# Designing a minibinder for a DUF4145 domain-containing protein

An arginine stands between the two halves of this binding site, offering both a positive charge and a long side chain for aromatic rings to lie against. On one side is a largely nonpolar helical surface, and on the other a patch rich in further arginines. The target is a DUF4145 domain-containing protein from Alphaproteobacteria, and the binder has 72 residues, with two helices joined by a long acidic loop.

Target sequence: MEVWRLRPASFAIPQPGFIPEPLRNDYYEACLIRDLSPKASATLSRRCLQGMIRDFCNISKARLIDEIKELRKLVDEDAAPKGVETETVDAIDHVRGVGNIGAHMEKDINNIVEVDPGEAQALIELIEMLFAEWYVAREKRRERLRKIETIATNKATQIADLRSQGQGVTLSQEPESR

Starting binder: QEALKRALQDLLDDFDNFLYNNGYYDGDGDDDDDDGFFDFFAYGDDDDAEFFENFFSELRALIRLYQRLLSQ

Structure prediction before any mutation:
């Protein structure tokens, strides 16, 4: 009885192709494996997040914590890329802290904490938010600018054509002077 | 599905043991909240990069197997 063969376990939102493929693949795999292994999902989500910081923010330090510190400095100086605000950096830093708790569980039997599906889902949702606010928003801004450039180019061509056809009615009078 | 879950758990246990044995947790006796040794992209500078590359490659293989099982 497979009438409802569940959709692939992926609950992923399709991401546009202008987002780098390694980032999209980590995200899709994190979504796919979330319920079977929340820890594996969280691990992939953290790699995706670090890759986004490196690709979108042009920050490459040896450690993620150092990348986050640099990003916070840029935000404080009003030098961070559009879409990166204090709240954004705070959210990224909190997510890093959750991952580190999981990594220390072996040493602390009184504070053993496993990654549950809700925690893995929160990481996925942060990545989805950043895809939208960073990559999609940037592409939308670029698209608007390209439309303006096309309009200007078409107008320049139209003016050049009229000058060529009009052959020398050159109105080189001064602008309306005062 | 149960064998796949066990293989994933074993792989993640190897990952945790590697992090512990190579000082990716808080430093011994250095009690900072988090020194940030979750640098998954350190593979460019030391021998740890080979471990991470192999880990993620094997993880991807298990996830692809899971995906195949779901689409049967």
């Amino acid at each position: 009885m497979e009438v409802w063969r569940l959709r692939p376990a992926s609950f992923a939102i399709p991401q546009p192709g202008f987002i780098p493929e390694p980032l999209r693949n980590d995200y899709y795999e994190a979504c796919l494996i979330r319920d079977l292994s929340p820890k594996a999902s969280a691990t992939l989500s953290r790699r995706c997040l670090q890759g986004m910081i490196r690709d979108f923010c042009n920050i490459s330090k040896a450690r993620l914590i150092d990348e986050i510190k640099e990003l916070r400095k840029l935000v404080d100086e009003d030098a961070a890329p559009k879409g990166v605000e204090t709240e954004t950096v705070d959210a990224i830093d909190h997510v890093r802290g959750v991952g580190n708790i999981g990594a220390h569980m072996e040493k602390d039997i009184n504070n053993i904490v496993e990654v549950d599906p809700g925690e893995a889902q929160a990481l996925i949702e942060l990545i989805e938010m950043l895809f939208a606010e960073w990559y999609v928003a940037r592409e939308k801004r670029r698209e608007r600018l390209r439309k303006i450039e096309t309009i200007a180019t078409n107008k320049a061509t139209q003016i050049a054509d009229l000058r060529s056809q009009g052959q020398g009615v050159t109105l080189s009078q001064e602008p309306e002077s005062r | 599905q149960e064998a796949l879950k066990r293989a994933l758990q074993d792989l993640l246990d190897d990952f945790d043991n590697f992090l512990y044995n190579n000082g990716y947790y808080d430093g011994d006796g250095d009690d900072d909240d988090d020194d940030g040794f979750f640098d998954f992209f350190a593979y460019g500078d030391d021998d740890d990069a080979e471990f991470f590359e192999n880990f993620f490659s094997e993880l991807r293989a298990l996830i692809r197997l899971y995906q195949r099982l779901l689409s049967q």

All structures and binding effects described here are predicted by computer, not measured at the bench.

That arginine is target Arg47, initially met by binder Phe40 and Phe41 from the loop and Phe56 from the second helix. The binder's first helix rests along target Ile33, Leu36, Lys39 and Ala40. Every substitution below is in the binder, and each candidate is built from, and compared with, the best design so far.

## The loop and the helices around it

Problem 1. What happens when F40Y and F41Y add hydroxyl groups to the loop's rings?

Solution. Predicted affinity is about the same, and the starting design stays. Binder residue 40 keeps target Arg47 but loses Arg46 and its backbone hydrogen bond to Gln50. Binder residue 41 keeps target Gly51 and Arg54 while leaving Arg47 and Gln50. The pose shifts, and the contacts do not explain why these losses are tolerated.

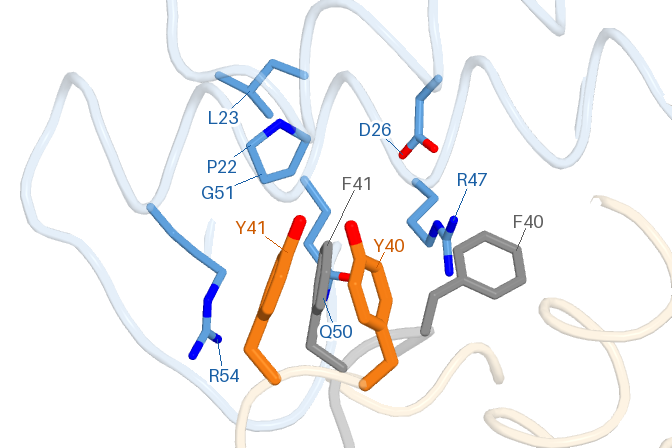
F40Y and F41Y, with old side chains in gray, new ones in orange, and target residues including Arg47, Gln50 and Arg54 in blue. Dashes in these pictures mark polar contacts in a single prediction; some don't hold up in repeat predictions, and the text doesn't count them.

Problem 2. How do F37W and D39E in the loop fare alongside F56Q in the second helix?

Solution. They are expected to hurt badly. Binder Trp37 finds target Thr43 and Ala103, and the acid at binder position 39 moves its salt bridge from target Arg54 to Arg63. Binder Gln56 keeps target Arg47 but loses Thr43 and Leu44. A polar amide probably covers that surface less well than a ring, though the loop substitutions and altered pose may share the blame.

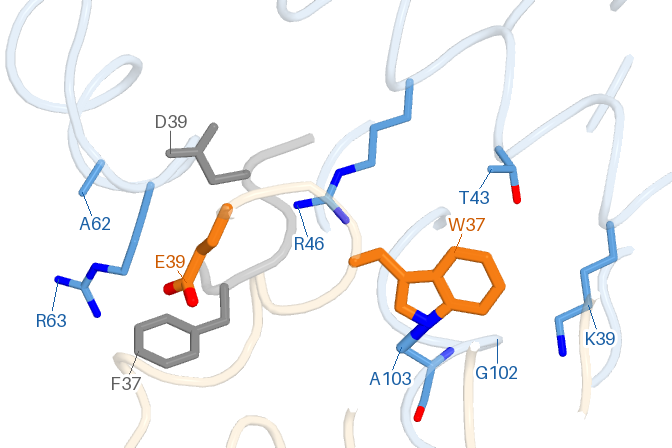
D39E and F37W near target Thr43, Arg63 and Ala103.

Problem 3. What follows from K5I in the first helix, with Y25L and D26Q in the loop?

Solution. Predicted affinity is far lower. Originally binder Lys5 touches target Leu36, while binder Tyr25 and Asp26 meet target Ala103 and His104, respectively. The candidate cannot be placed reliably on the target, so there are no new contacts to reveal which substitution matters.

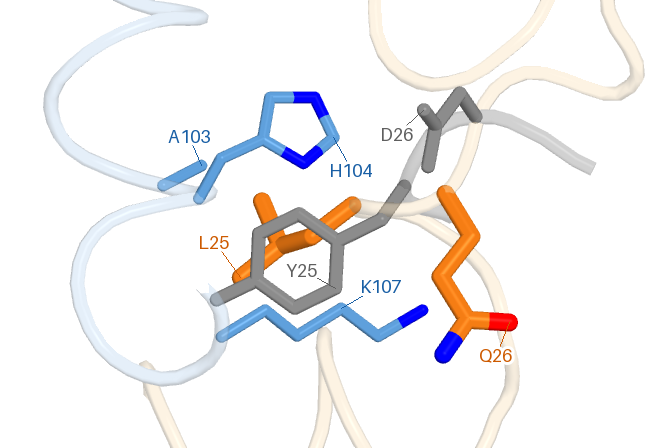
Y25L and D26Q, overlaid on the earlier pose beside target Ala103, His104 and Lys107.

## The middle of the helical face

Problem 4. What is the effect of L12E and F56M, one in each helix?

Solution. The pair is expected to hurt greatly. Binder Leu12 lies against target Lys39 and Ala40, whereas its glutamate replacement hydrogen-bonds to target Ser37. Binder Met56 retains target Leu44 and Arg47 but misses Thr43. As the binder shifts, its Asp39 also loses the salt bridge to target Arg54. The new hydrogen bond plausibly fails to repay the lost packing and charge pairing.

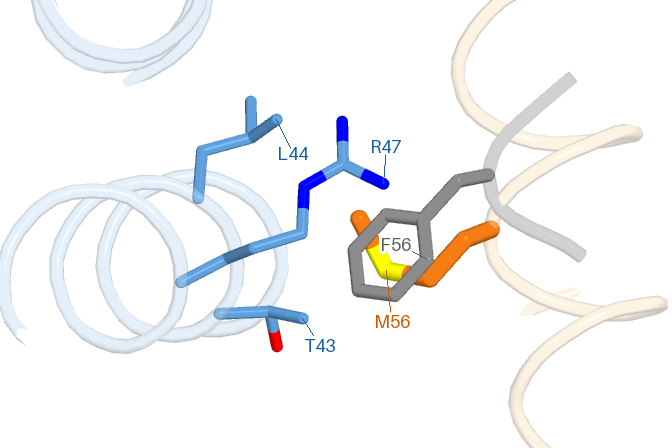
F56M with target Thr43, Leu44 and Arg47.

Problem 5. How does the design respond to G29V and D30F in the loop, plus F56W?

Solution. Predicted affinity is higher, and all three substitutions are carried forward. Binder Trp56 gives up target Leu44 but keeps Thr43 and Arg47, and its broad ring may suit the arginine's flat, charged end. Binder Phe30 gains target Met105, while binder Val29 has no lasting partner. The pose changes too: binder Asp39 leaves target Arg54 and hydrogen-bonds to the backbone of target Leu64 and Ile65. No single substitution can take the credit.

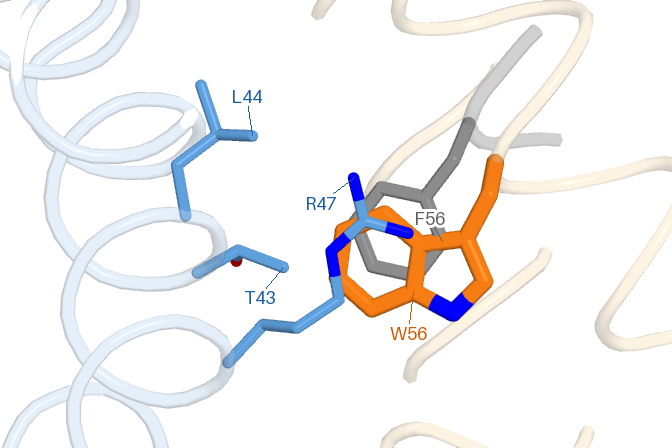
F56W with target Thr43, Leu44 and Arg47.

## Charged contacts and their neighbours

Problem 6. What do D39W and F40L in the loop do together with L59Y in the second helix?

Solution. They are expected to hurt severely, and no dependable pose emerges. Tryptophan lacks the carboxylate with which binder Asp39 engages the target backbone. Leucine removes the ring of binder Phe40 from target Thr43, Arg46 and Arg47, and tyrosine adds bulk where binder Leu59 meets target Leu44. Any of these could contribute.

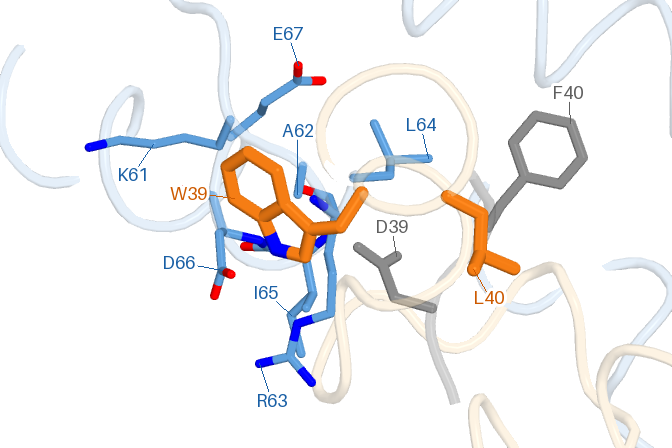
D39W and F40L, overlaid on the earlier pose near target Arg63, Leu64 and Ile65.

Problem 7. What comes of adding a carbon each with D16E in the first helix and G27A in the loop?

Solution. Predicted affinity is essentially unchanged, and neither substitution is kept. Binder Glu16 forms the same salt bridge with target Lys39 as the aspartate, suggesting that either length of acid fits. Binder residue 27 has no stable contact in either form. Elsewhere, binder Arg60 gains a salt bridge to target Asp26 without evident net benefit.

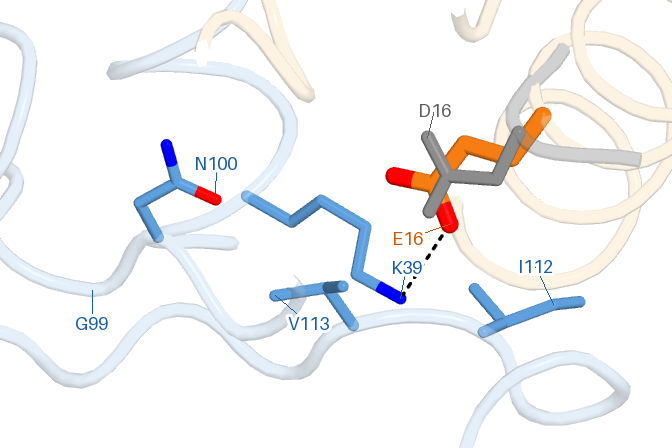
D16E with target residues including Lys39.

Problem 8. Where do Q9L in the first helix and A42I and Y43F in the loop leave the design?

Solution. Its predicted affinity is lower. In a shifted pose, binder residue 42 keeps its backbone hydrogen bond to target Gln50 but trades packing against Arg47 for Gln50 and Arg54. Binder residue 43 still touches target Arg54, and binder residue 9 still has no steady partner. The branched isoleucine may displace the loop, but the contacts offer no clear cause.

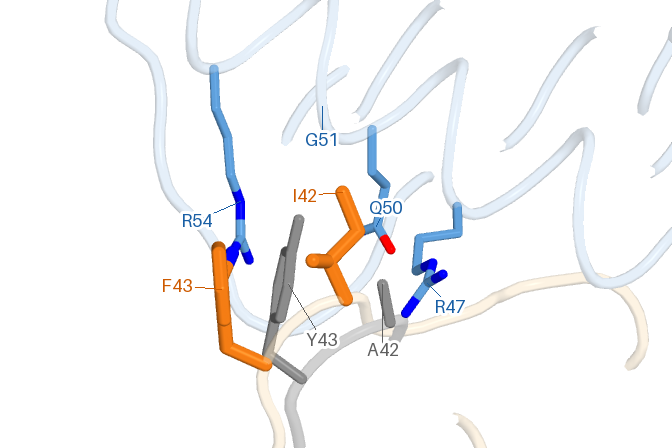
A42I and Y43F beside target Arg47, Gln50, Gly51 and Arg54.

Problem 9. How do L4F, D39G and R60H, spread over both helices and the loop, perform?

Solution. This set is expected to hurt. Binder Phe4 keeps leucine's contact with target Leu36. Binder Gly39 only grazes the target, losing the hydrogen bonds to target Leu64 and Ile65. Binder His60 escapes arginine's closeness to the like-charged target Arg47, but swaps a salt bridge with target Glu29 for a hydrogen bond. The pose moves, and the lost polar interactions may outweigh any relief from repulsion.

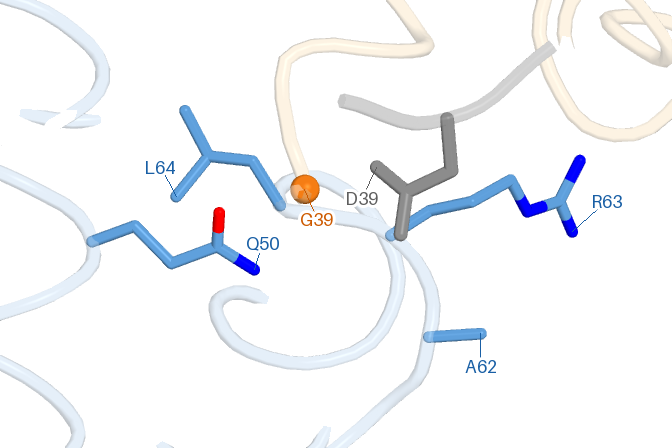
D39G near target Gln50, Ala62, Arg63 and Leu64, with the old binder overlaid on the new pose.

## The outer end of the helical face

Problem 10. What results from L4Q in the first helix and I63P in the second?

Solution. Predicted affinity is much lower, and the binder's placement becomes uncertain. Binder Leu4 normally covers target Leu36, and binder Ile63 nestles among target Glu29, Ile33 and Leu44. Glutamine makes a nonpolar contact polar, while proline interrupts a helix's backbone hydrogen bonds, so both packing and folding may suffer.

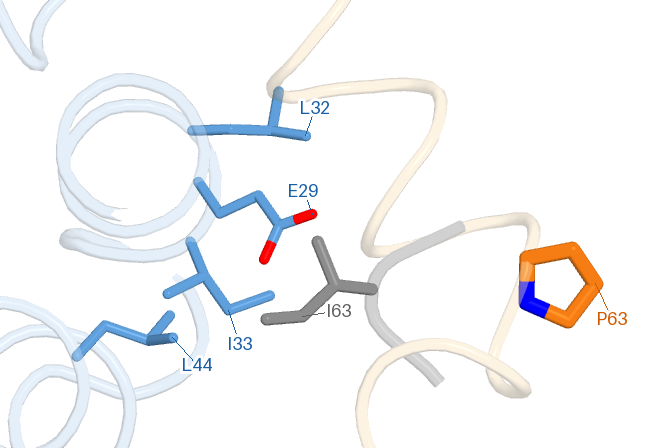
I63P, overlaid on the earlier pose among target Glu29, Leu32, Ile33 and Leu44.

Problem 11. What if D16E is paired with I63K?

Solution. The combination is expected to hurt sharply, and it yields no trustworthy pose. Because D16E preserves the salt bridge to target Lys39 in candidate 7, I63K is the likelier cause. Despite the nearby target Glu29, lysine probably pays heavily for bringing a charge against target Ile33 and Leu44.

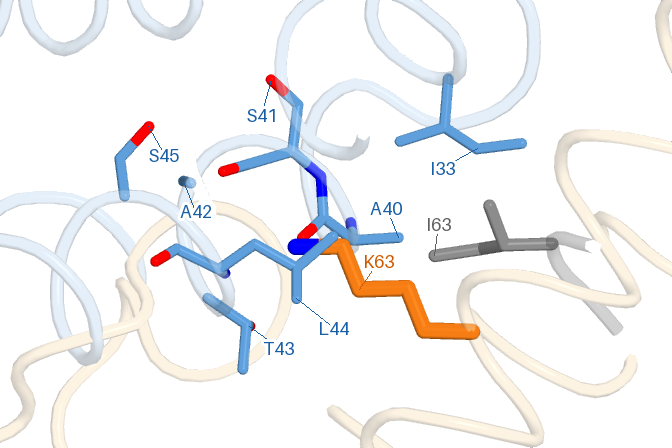
I63K, overlaid on the earlier pose near target Ile33, Ala40 and Leu44.

## The loop's acidic stretch and the flanking helices

Problem 12. How does a candidate with L19K in the first helix and D35Y in the loop compare?

Solution. The pair is expected to help, and this becomes the best design so far. Binder Tyr35 lies against target Ala62 and Arg63, where the aspartate had no lasting contact. Binder residue 19 has none before or after. In the new pose, binder Asp32 forms a salt bridge with target Arg63 and binder Asp34 meets target Arg63 and Leu64, while binder Asp39 returns to target Arg54. The ring may help seat the neighbouring acids, although an indirect contribution from L19K remains possible.

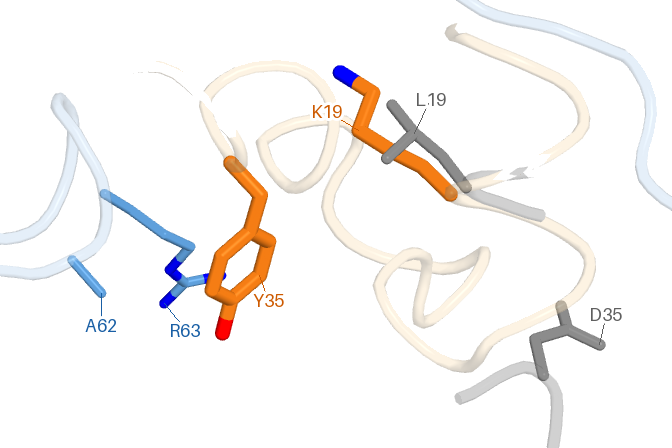
D35Y and L19K with target Ala62 and Arg63, the old binder overlaid on the new pose.

Problem 13. What do the loop substitutions Y25E, F37W and D39N bring?

Solution. They lower predicted affinity. In the best design so far, binder Phe37 sits against target Arg46, Arg47 and Gln50, but the tryptophan goes to target Pro22 instead. Neutral binder Asn39 loses the salt bridge to target Arg54, and binder residue 25 only skims the target in either form. Binder Asp32 and Asp34 also lose target Arg63, which suggests a wider unseating of the loop.

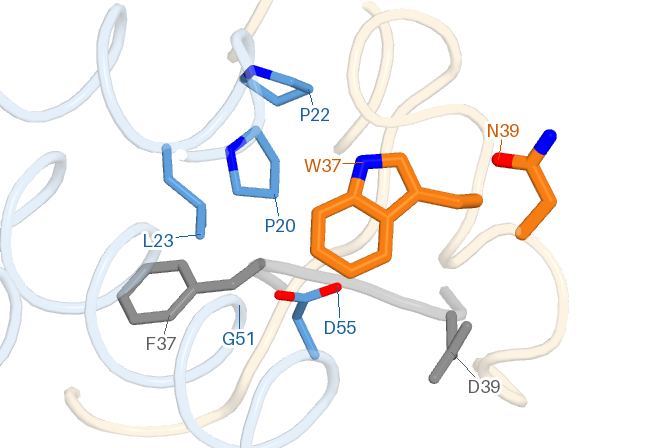
F37W and D39N near target Pro22, Gly51 and Asp55, with the old binder overlaid on the new pose.

Problem 14. How do the helices take L12E and L59W?

Solution. Predicted affinity is far lower, with no reliable picture of the complex. Binder Leu12 covers target Lys39 and Ala40, and binder Leu59 meets target Leu44. A charge at the first position or a bulky ring at the second may spoil that fit. Candidate 4 also contains L12E and fares as poorly, but neither candidate isolates it.

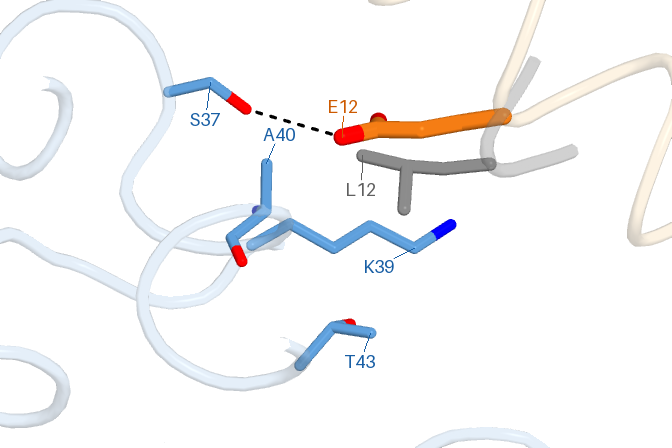
L12E with target Ser37, Lys39, Ala40 and Thr43.

Problem 15. What happens with Y25E and F37W when binder Asp39 is left in place?

Solution. These two are still expected to hurt. Binder residue 25 loses its faint contact with target Met105, and binder residue 37 leaves target Arg46, Arg47 and Gln50 without settling elsewhere. Binder Asp32 and Asp34 again part from target Arg63 as the pose shifts. D39N is therefore not required for the decline. Tryptophan may be too large for the phenylalanine's place, though Y25E could also be responsible.

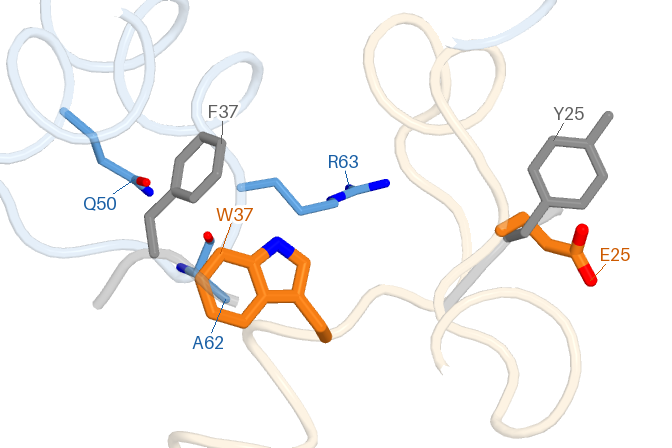
F37W and Y25E near target Gln50, Ala62 and Arg63, with the old binder overlaid on the new pose.

## The whole interface

Candidate 12 is the best design overall. It carries L19K, G29V, D30F, D35Y and F56W, and its predicted affinity is far higher than that of the starting binder, with a confidently modelled interface.

Final binder: QEALKRALQDLLDDFDNFKYNNGYYDGDVFDDDDYGFFDFFAYGDDDDAEFFENFWSELRALIRLYQRLLSQ

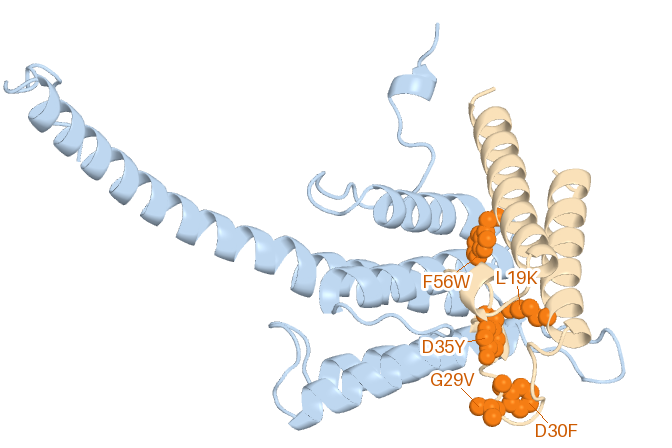
The final complex, with the target in pale blue, the binder in pale orange and side chains that differ from the start as orange spheres.

On the helical face, the predictions favor nonpolar side chains. Binder Leu4, Leu8, Leu12, Leu59, Ile63 and Tyr66 cover target Leu32, Ile33, Leu36, Ala40 and Leu44. An aromatic ring at binder position 56, here tryptophan, spans target Thr43 and Arg47. Complementary charges line the edges, with an acid at binder position 16 facing target Lys39 and binder Arg60 facing target Glu29.

In the loop, they favor rings interspersed with acids. Binder Tyr35 rests on target Ala62 and Arg63, while binder Phe37 and Phe38 cover the surface around target Arg47 and Gln50. Binder Asp31 through Asp34, together with Asp39, pair with target Arg46, Arg54, Arg63 and Arg96. The loop changes partners readily between models, so this mixture is a safer lesson than any one pairing.

The predictions disfavor candidates that put charge or proline into the nonpolar helical face, remove the ring at binder position 56, enlarge binder residues 37 or 59, or give up the acid at binder position 39. Each of those substitutions comes with others, so they are best read as patterns to avoid, with their individual costs still uncertain.